# One Nanobody Loop Surface, Nineteen Sets of Mutations

The only aromatic side chain in this target site is a tryptophan, set among acidic residues and a proline. The target was a tetratricopeptide repeat-containing protein from Microbulbifer; the binder was a 113-residue nanobody. Every structure and verdict below condenses a prediction model's view of the interface, and nothing was measured in a laboratory.

Target sequence: MTNPIIARLRAQLDQGRDSPLLRFGLGSALFNEKAYGEAAEHLQLCVEQMPDHSAAWKLLGRSQLALGDYDRARKAFTSGLEVARMKGDKQVEREIEVFLRKADKLAGN

Starting binder: DVQLVESGGGLVQPGGSLRLSCAASESTSSIKWRAWYRQGPGEQRELVAVISSSGSPSYADSVKGRFTISRDNAKNMVYLLMSNLRPEDTAVYYCNRIGDTPWGQGTQVTVSS

Co-folded model of the target and the binder:
Amino acid sequence: MTNPIIARLRAQLDQGRDSPLLRFGLGSALFNEKAYGEAAEHLQLCVEQMPDHSAAWKLLGRSQLALGDYDRARKAFTSGLEVARMKGDKQVEREIEVFLRKADKLAGN
Amino acid sequence: DVQLVESGGGLVQPGGSLRLSCAASESTSSIKWRAWYRQGPGEQRELVAVISSSGSPSYADSVKGRFTISRDNAKNMVYLLMSNLRPEDTAVYYCNRIGDTPWGQGTQVTVSS
């Protein structure tokens, strides 16, 4: 049985209701189902439309980290860190710093 | 490989205005957003403005109300209009994608009486 949230959001996307908030919601739901590749695709489209969405950058990086793509994960975390600092979002800033250190360790540092 | 080239810097008195330009050397179809950063003497580089592919801007608190980022997609240009400039705005200004490297040479803005 497909996750009802994912099914509803995909149906809205198929109807042409495409927005960065819909992409973030869909990416988040897919991330929670461990569908990291598909999550990253939607989150990438989200940040292209809302590059100041620091939480979306964070989740994009987390998806790429789970896929073992440490170069892309570091780029997404660095982008999210810069945006969080610009907006004064200290909670997201601190969370991204933790994930960035984790990505460095997993890359064999 | 798209290069972003900054221009329009200079020496200006406090309260003055400048418009910076960010030109792409090639097509920008692969670049959906653009950003302006600055680095003052002895400071870390900071993001000050970003503009989305649809033209939606966002700013650091330190420049809100004084700086305006805009884009002209037909010319592959992004601009930063800086008004009411202060000595603390003195920096090398860079145009780049968020989180990307390498950096261009930047354009120097100096606000001095």

Residues are numbered sequentially along each chain. In the starting model, binder Trp33 (CDR1) lay against the target's Trp57, Glu48 and Pro51, while Lys32 paired with Glu48. CDR2 covered Pro51, Gln49 and Asp52. In CDR3, Ile98 met Pro51, Ser79 and Val83, and the backbone of Gly99 hydrogen-bonded to Glu82. Framework residues Tyr37 and Leu47 also leaned on Glu82. Each candidate below was compared with the running best at that point.

## V50K, I98T, G99H

Val50 (CDR2) touched the target's Pro51, Ile98 sat against Pro51, Ser79 and Val83, and Gly99 made its backbone hydrogen bond to Glu82. All three changed at once.

The candidate was predicted to bind far worse, so the starting design remained the running best. The model found no trustworthy placement, leaving no new contacts to read. One plausible reason is that lysine and threonine are more polar than the greasy residues they replaced.

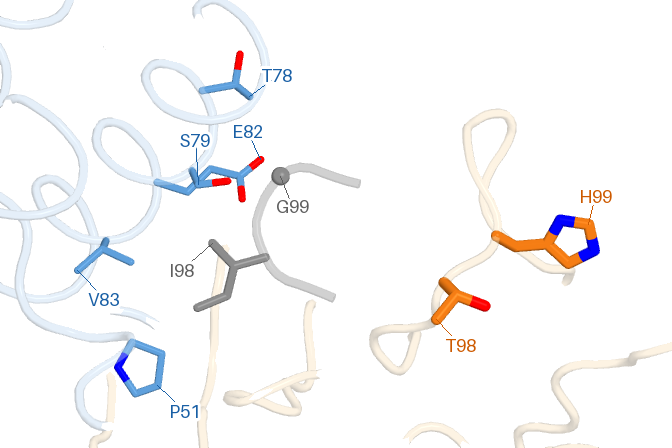
I98T and G99H (new side chains orange, old gray) near target residues Pro51, Ser79, Glu82 and Val83 (blue), with the variant laid onto the earlier pose. Dashes in these pictures mark polar contacts in a single prediction; only those that persist from model to model count as bonds in the text.

## S52F, Y59L

Both mutations were in CDR2. Ser52 contacted the target's Gln49 and Pro51; Tyr59 only grazed Met86.

Predicted binding was far weaker, and the running best stood. Phe52 reached the target's Met50, Pro51 and Asp52, and Leu59 still only grazed Met86. Binder Trp33 lost its contact with Trp57, and Val50 lost Pro51. The bulk of phenylalanine may have disturbed these neighbors.

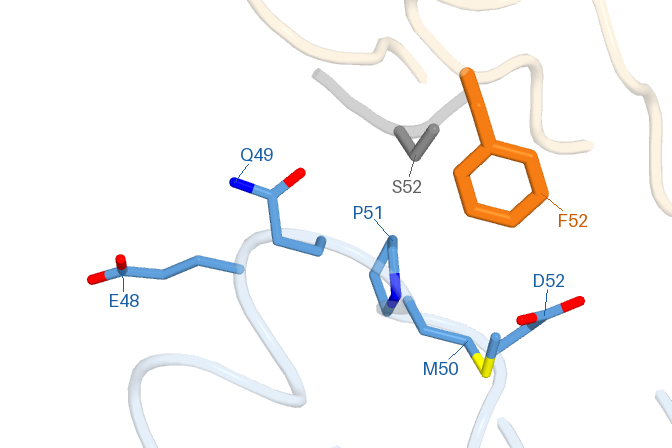
S52F beside target residues Glu48, Gln49, Met50, Pro51 and Asp52.

## I51V, Y59G

Two CDR2 residues at the edge of the contact changed: Ile51 brushed the target's Pro51, and Tyr59 brushed Met86.

The pair was computed to be favorable, and this candidate became the running best. Val51 and Gly59 made the same faint contacts as before. The one gain was a backbone-to-backbone hydrogen bond between binder Ser53 and Glu48, too little to explain the result with confidence.

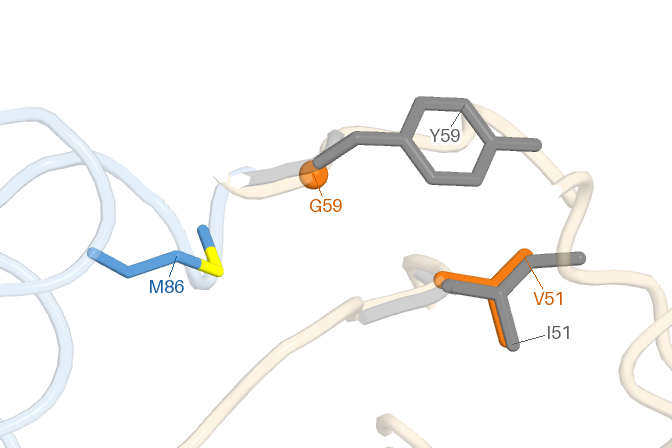
I51V and Y59G near the target's Met86.

## K32R, G59Y, D100W

Lys32 (CDR1) lay against the target's Glu48, Gly59 was near Met86, and Asp100 (CDR3) formed a salt bridge with Lys75.

This trio was predicted to be very harmful, and the running best was kept. Arg32 held Glu48 with a salt bridge, and Tyr59 still only skimmed Met86. Trp100 found no lasting partner. A likely contributor is that neutral tryptophan cannot replace aspartate's salt bridge to Lys75.

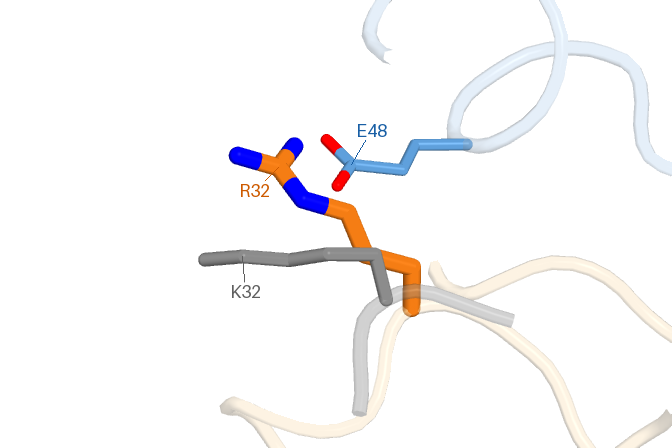
K32R facing the target's Glu48.

## W33F, S56A, S58A

Trp33 touched the target's Pro51 and Trp57. In CDR2, Ser56 had no stable contact, while Ser58 hydrogen-bonded to Asp52 and Lys87.

The candidate was predicted to bind better and became the running best. Phe33 met Val47, Glu48, Pro51 and Trp57; Ala56 reached Gln49 and Pro51; Ala58 lay against Pro51 and Asp52. The side chains of Ser52 and Ser54 now hydrogen-bonded to the backbone of Glu48. Smaller side chains may have allowed a closer fit, though the three mutations cannot be separated.

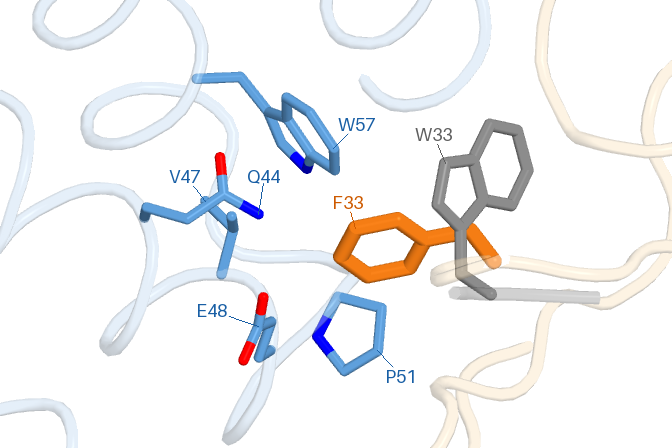
W33F among target residues Gln44, Val47, Glu48, Pro51 and Trp57, with the old binder laid onto the new pose.

## F33L, A58Y, G99L

Phe33 covered the target's Val47, Glu48, Pro51 and Trp57, Ala58 touched Pro51 and Asp52, and Gly99 kept its backbone bond to Glu82.

Predicted binding turned out far weaker, leaving the running best in place. Leu33 lost Val47, Tyr58 kept only Asp52, and Leu99 moved against Trp57 and Lys75 without the bond to Glu82. Ser52 and Ser54 also lost their hydrogen bonds to Glu48. Leucine's lack of an aromatic ring may have counted against it.

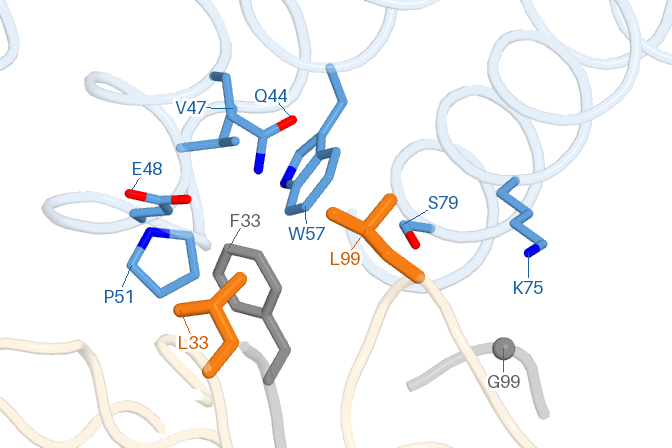
F33L and G99L near target residues Val47, Glu48, Pro51, Trp57 and Lys75.

## G59S, I98L, G99T

Gly59 grazed the target's Met86 and Lys87, Ile98 rested on Ser79, and Gly99 bonded to Glu82 through its backbone.

The set was computed to be strongly unfavorable, and the running best did not change. No reliable pose emerged. Isoleucine and leucine are similar in size and greasiness, so suspicion falls more on the two glycine replacements, without proof.

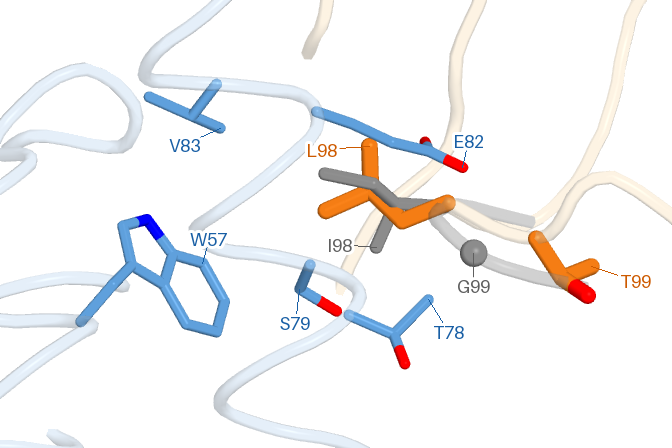
I98L and G99T near target residues Trp57, Ser79, Glu82 and Val83, with the variant laid onto the earlier pose.

## F33I, S52M, G59S

Phe33 held its four-residue patch on the target, Ser52 bonded to the backbone of Glu48, and Gly59 lay near Met86 and Lys87.

This candidate was predicted to bind much more weakly, so the running best survived. The whole pose shifted: Ile33 lost its contacts, Met52 went to Asp52 and Lys87, and framework Tyr37 let go of Glu82. Isoleucine is greasy but has no ring, which may be part of the reason.

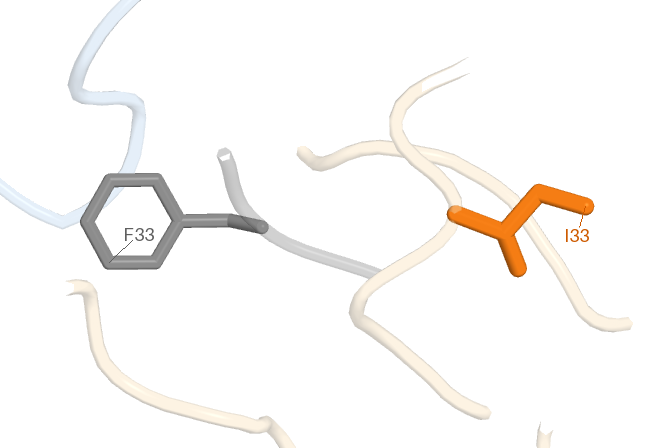
F33I, with the old binder laid onto the new pose and no target residue close enough to be drawn.

## S52K, A58V

Ser52 bonded to the backbone of the target's Glu48; Ala58 touched Pro51 and Asp52.

The pair was predicted to be very harmful, and the running best held. The model could not place the binder dependably. Lysine is much longer than serine and carries a charge, so it may not have fitted the same space.

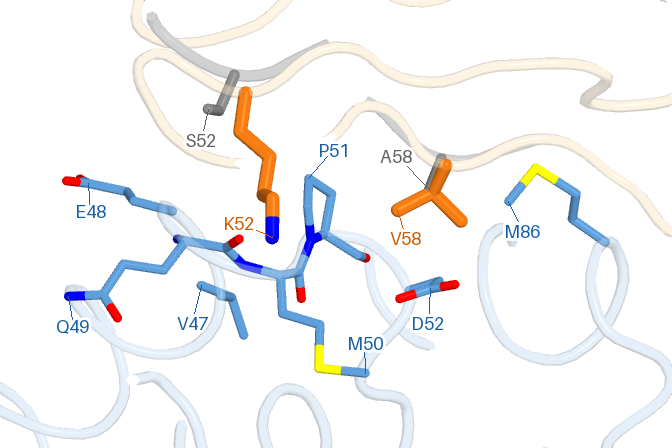
S52K and A58V near target residues Glu48, Gln49, Pro51, Asp52 and Met86, with the variant laid onto the earlier pose.

## S52L, P57L, G99E

Ser52 again supplied its bond to the target's Glu48 backbone, binder Pro57 (CDR2) just brushed Pro51, and Gly99 bonded to Glu82.

Binding was predicted to be far worse, and the running best stayed. No dependable pose was found. Leucine's side chain cannot form the hydrogen bond that serine's did, one possible cause among three mutations.

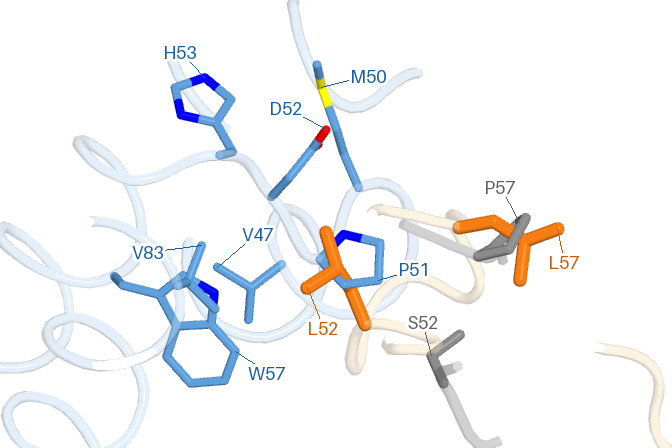
S52L and P57L near target residues Met50, Pro51 and Asp52, with the variant laid onto the earlier pose.

## V50Y, I98L, G99V

Val50 touched the target's Pro51, Ile98 touched Ser79, and Gly99 held Glu82.

The combination was computed to be highly unfavorable; the running best was retained. The pose moved, with Tyr50 against Met86, Leu98 against Pro51, Trp57 and Ser79, and Val99 against Trp57. Phe33 lost Val47 and Trp57. Tyrosine is much bulkier than valine, which may have helped force the shift.

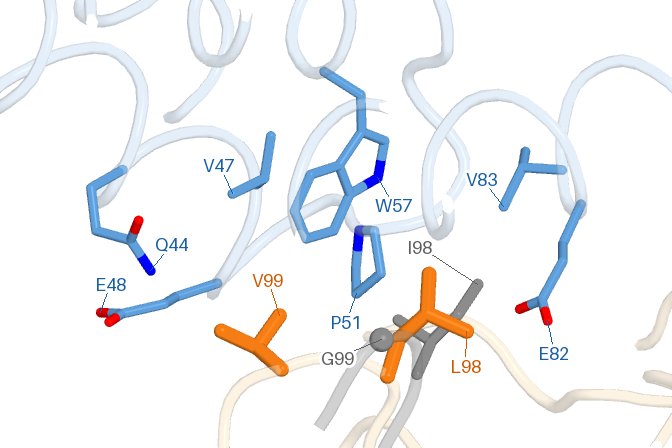
I98L and G99V near target residues Pro51, Trp57, Glu82 and Val83, with the old binder laid onto the new pose.

## F33L, S54V, A56S

Phe33 covered its usual target patch, Ser54 bonded to the backbone of Glu48, and Ala56 touched Gln49 and Pro51.

Predicted binding was much weaker, and the running best was unaffected. All three positions lost their stable contacts, although Ile98 gained Trp57. The contacts do not show which mutation was responsible.

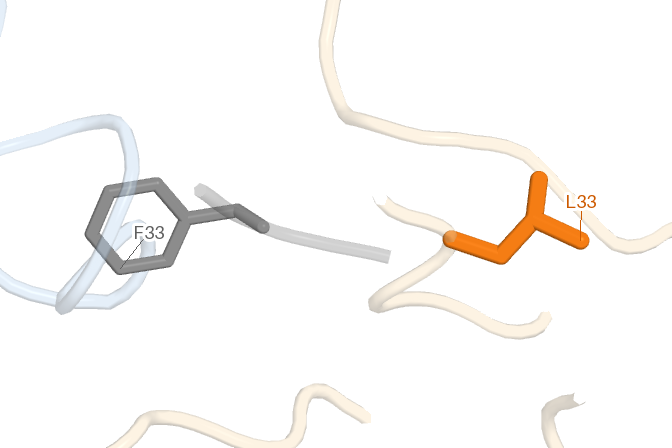
F33L, with the old binder laid onto the new pose and no target residue close enough to be drawn.

## K32R, G59V, I98L

Lys32 now only skimmed the target's Glu48, Gly59 skimmed Met86 and Lys87, and Ile98 rested on Ser79.

The trio was predicted to be helpful, and the candidate became the running best. Arg32 formed a salt bridge with Glu48 and touched Gln44, Leu98 reached Trp57 as well as Ser79, and Val59 changed little. Ser54 lost its bond to Glu48. Opposite charges at Arg32 and Glu48 offer a reasonable partial explanation. K32R and I98L had both appeared in losing candidates, so a mutation's company matters.

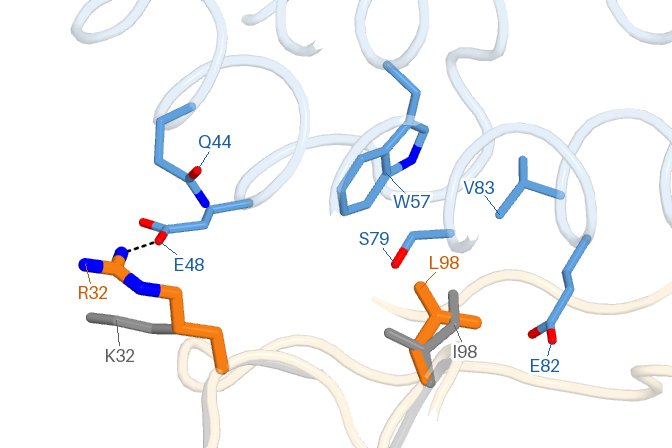
K32R and I98L near target residues Gln44, Glu48, Trp57 and Ser79.

## V59L, L98E

Val59 grazed the target's Met86 and Lys87, while Leu98 lay against Trp57 and Ser79.

This candidate was predicted to bind far worse, and the running best remained. Glu98 only grazed Trp57, Lys75 and Ser79, Arg32 lost its salt bridge with Glu48, and Phe33 lost Val47 and Glu48. A charged side chain is probably a poor substitute for a greasy one beside tryptophan.

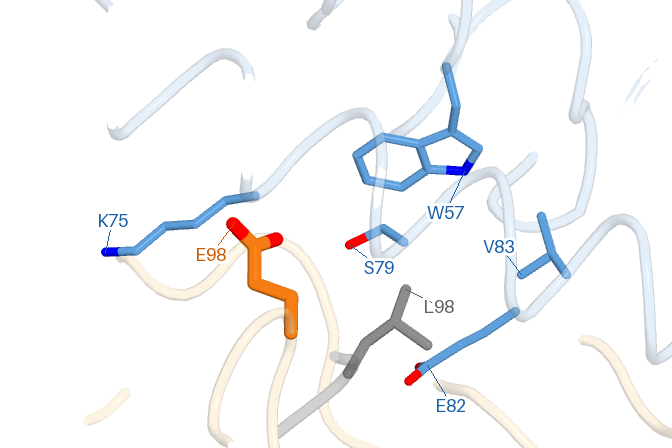
L98E near target residues Trp57, Lys75 and Ser79.

## F33Y, S52R, G99Y

Phe33 covered the target's Val47, Glu48, Pro51 and Trp57, Ser52 bonded to the Glu48 backbone, and Gly99 bonded to Glu82.

The set was computed to be severely unfavorable, so the running best carried on. No credible pose resulted. Arginine and tyrosine are far larger than the serine and glycine they replaced, so crowding is a fair suspicion.

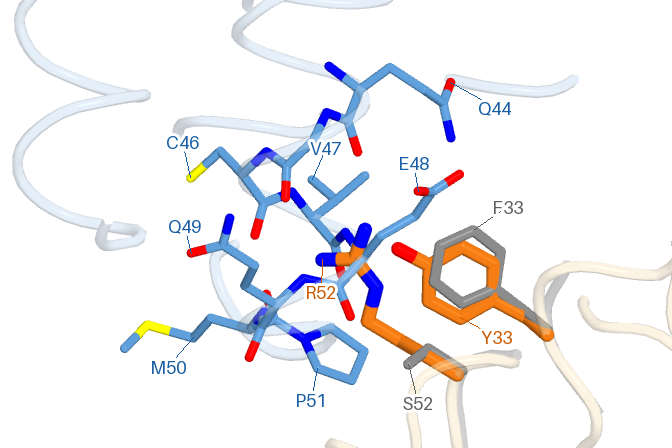
F33Y and S52R near target residues Val47, Glu48, Gln49 and Pro51, with the variant laid onto the earlier pose.

## R32Y, A56K

Arg32 held the target's Glu48 in a salt bridge and touched Gln44; Ala56 touched Gln49.

The pair was predicted to be essentially harmless, with binding about the same, and the running best was not replaced. Tyr32 had no stable contact, and Lys56 kept Gln49. Ser52 and Ser53 gained hydrogen bonds to Glu48, which may have offset the lost salt bridge.

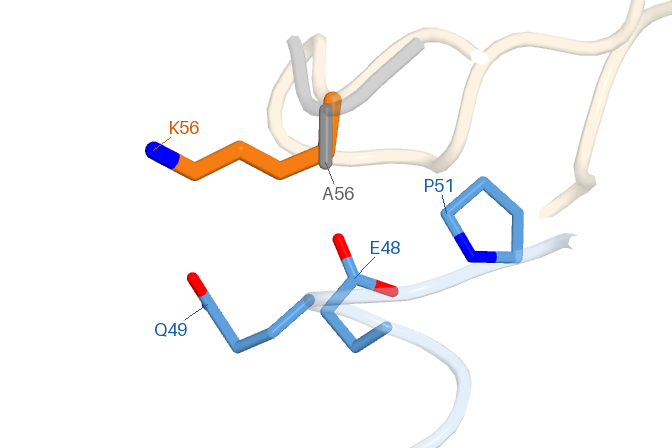
A56K near target residues Glu48, Gln49 and Pro51.

## F33W, A58G, G99K

Phe33 held its four target residues, Ala58 touched Asp52, and Gly99 bonded to Glu82.

Predicted binding was far weaker, and the running best endured. Trp33 kept all four contacts and added a side-chain hydrogen bond to the backbone of Val47. Gly58 only skimmed Asp52 and Met86, and Lys99 touched Glu82 but lost the backbone bond. Ser52 also lost Glu48. Since Trp33 kept its contacts, the loss may owe more to the other changes.

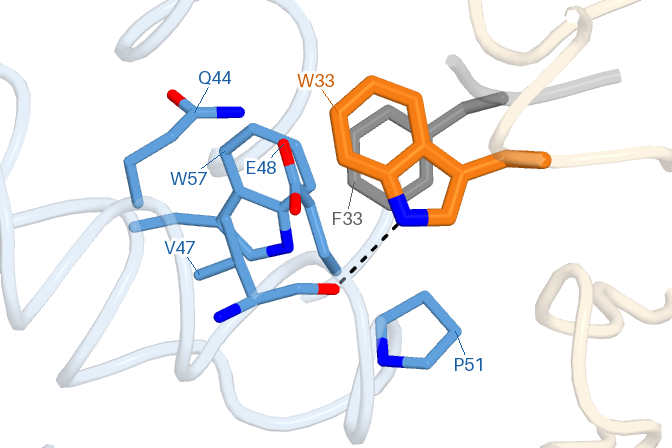
F33W near target residues Val47, Glu48, Pro51 and Trp57.

## F33Y, A58V, L98N

Phe33 and Leu98 both touched the target's Trp57, and Ala58 touched Asp52.

The trio was predicted to be very harmful; the running best stayed put. The model gave no pose worth trusting. Asparagine is polar where leucine was greasy, which may have weakened the contact near Trp57.

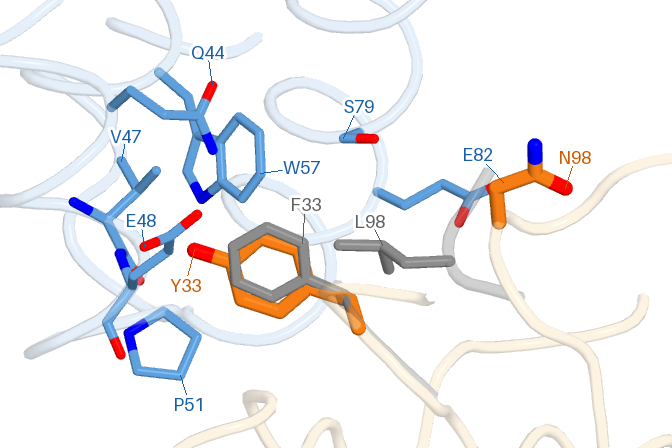
F33Y and L98N near target residues Val47, Glu48, Pro51, Trp57 and Ser79, with the variant laid onto the earlier pose.

## F33D, A56L, L98Y

Phe33 and Leu98 again met at the target's Trp57, and Ala56 touched Gln49.

This candidate was predicted to bind much worse, leaving the running best as it was. No convincing pose appeared. F33D would bring a negative charge close to the target's Glu48, a likely source of repulsion.

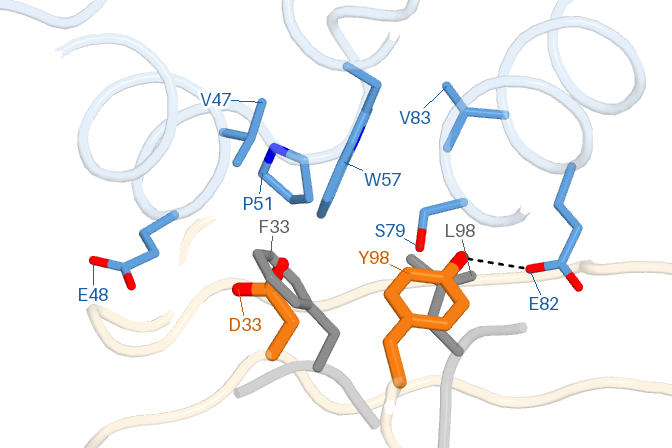
F33D and L98Y near target residues Val47, Glu48, Pro51, Trp57 and Ser79.

## The final design

The overall best was the candidate that introduced K32R, G59V and I98L. Relative to the start it carried K32R, W33F, I51V, S56A, S58A, Y59V and I98L, and it was predicted to bind far better.

Final binder: DVQLVESGGGLVQPGGSLRLSCAASESTSSIRFRAWYRQGPGEQRELVAVVSSSGAPAVADSVKGRFTISRDNAKNMVYLLMSNLRPEDTAVYYCNRLGDTPWGQGTQVTVSS

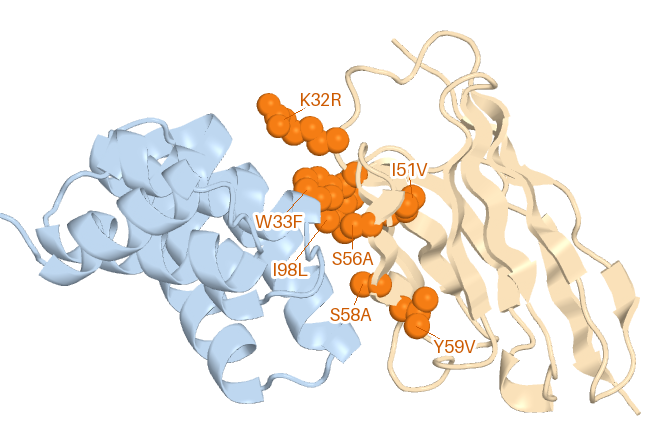
The whole final complex, with the target pale blue, the binder pale orange and the side chains that differ from the start as orange spheres.

## What this target wants from a binder

The predictions favored phenylalanine at binder position 33, against the target's Val47, Glu48, Pro51 and Trp57. Leucine, isoleucine, tyrosine, tryptophan and aspartate all appeared there in losing candidates, though never alone. Position 98 favored a greasy side chain, with leucine reaching Trp57 and Ser79; threonine, glutamate, asparagine and tyrosine all came with losses.

Position 99 was best left as glycine, whose backbone bonded to Glu82. Seven replacements, from threonine to lysine, all coincided with large predicted losses. Serine at 52 was similarly hard to replace: phenylalanine, methionine, lysine, leucine and arginine all fared badly in company.

Alanine suited position 58, where tyrosine, valine and glycine did not help. Arginine at 32 could pair with Glu48, but the neutral result with tyrosine suggests that this salt bridge was not essential. Position 56 accepted alanine and perhaps lysine, and position 59 touched the target too lightly to teach much.

In short, the predictions favor a compact, greasy center around Trp57 and Pro51, small residues at 52, 58 and 99, and a positive charge near Glu48 as an option. They advise against bulk at 52 or 99 and against charge at 33 or 98. Because mutations always arrived together, each lesson is a lead to test singly.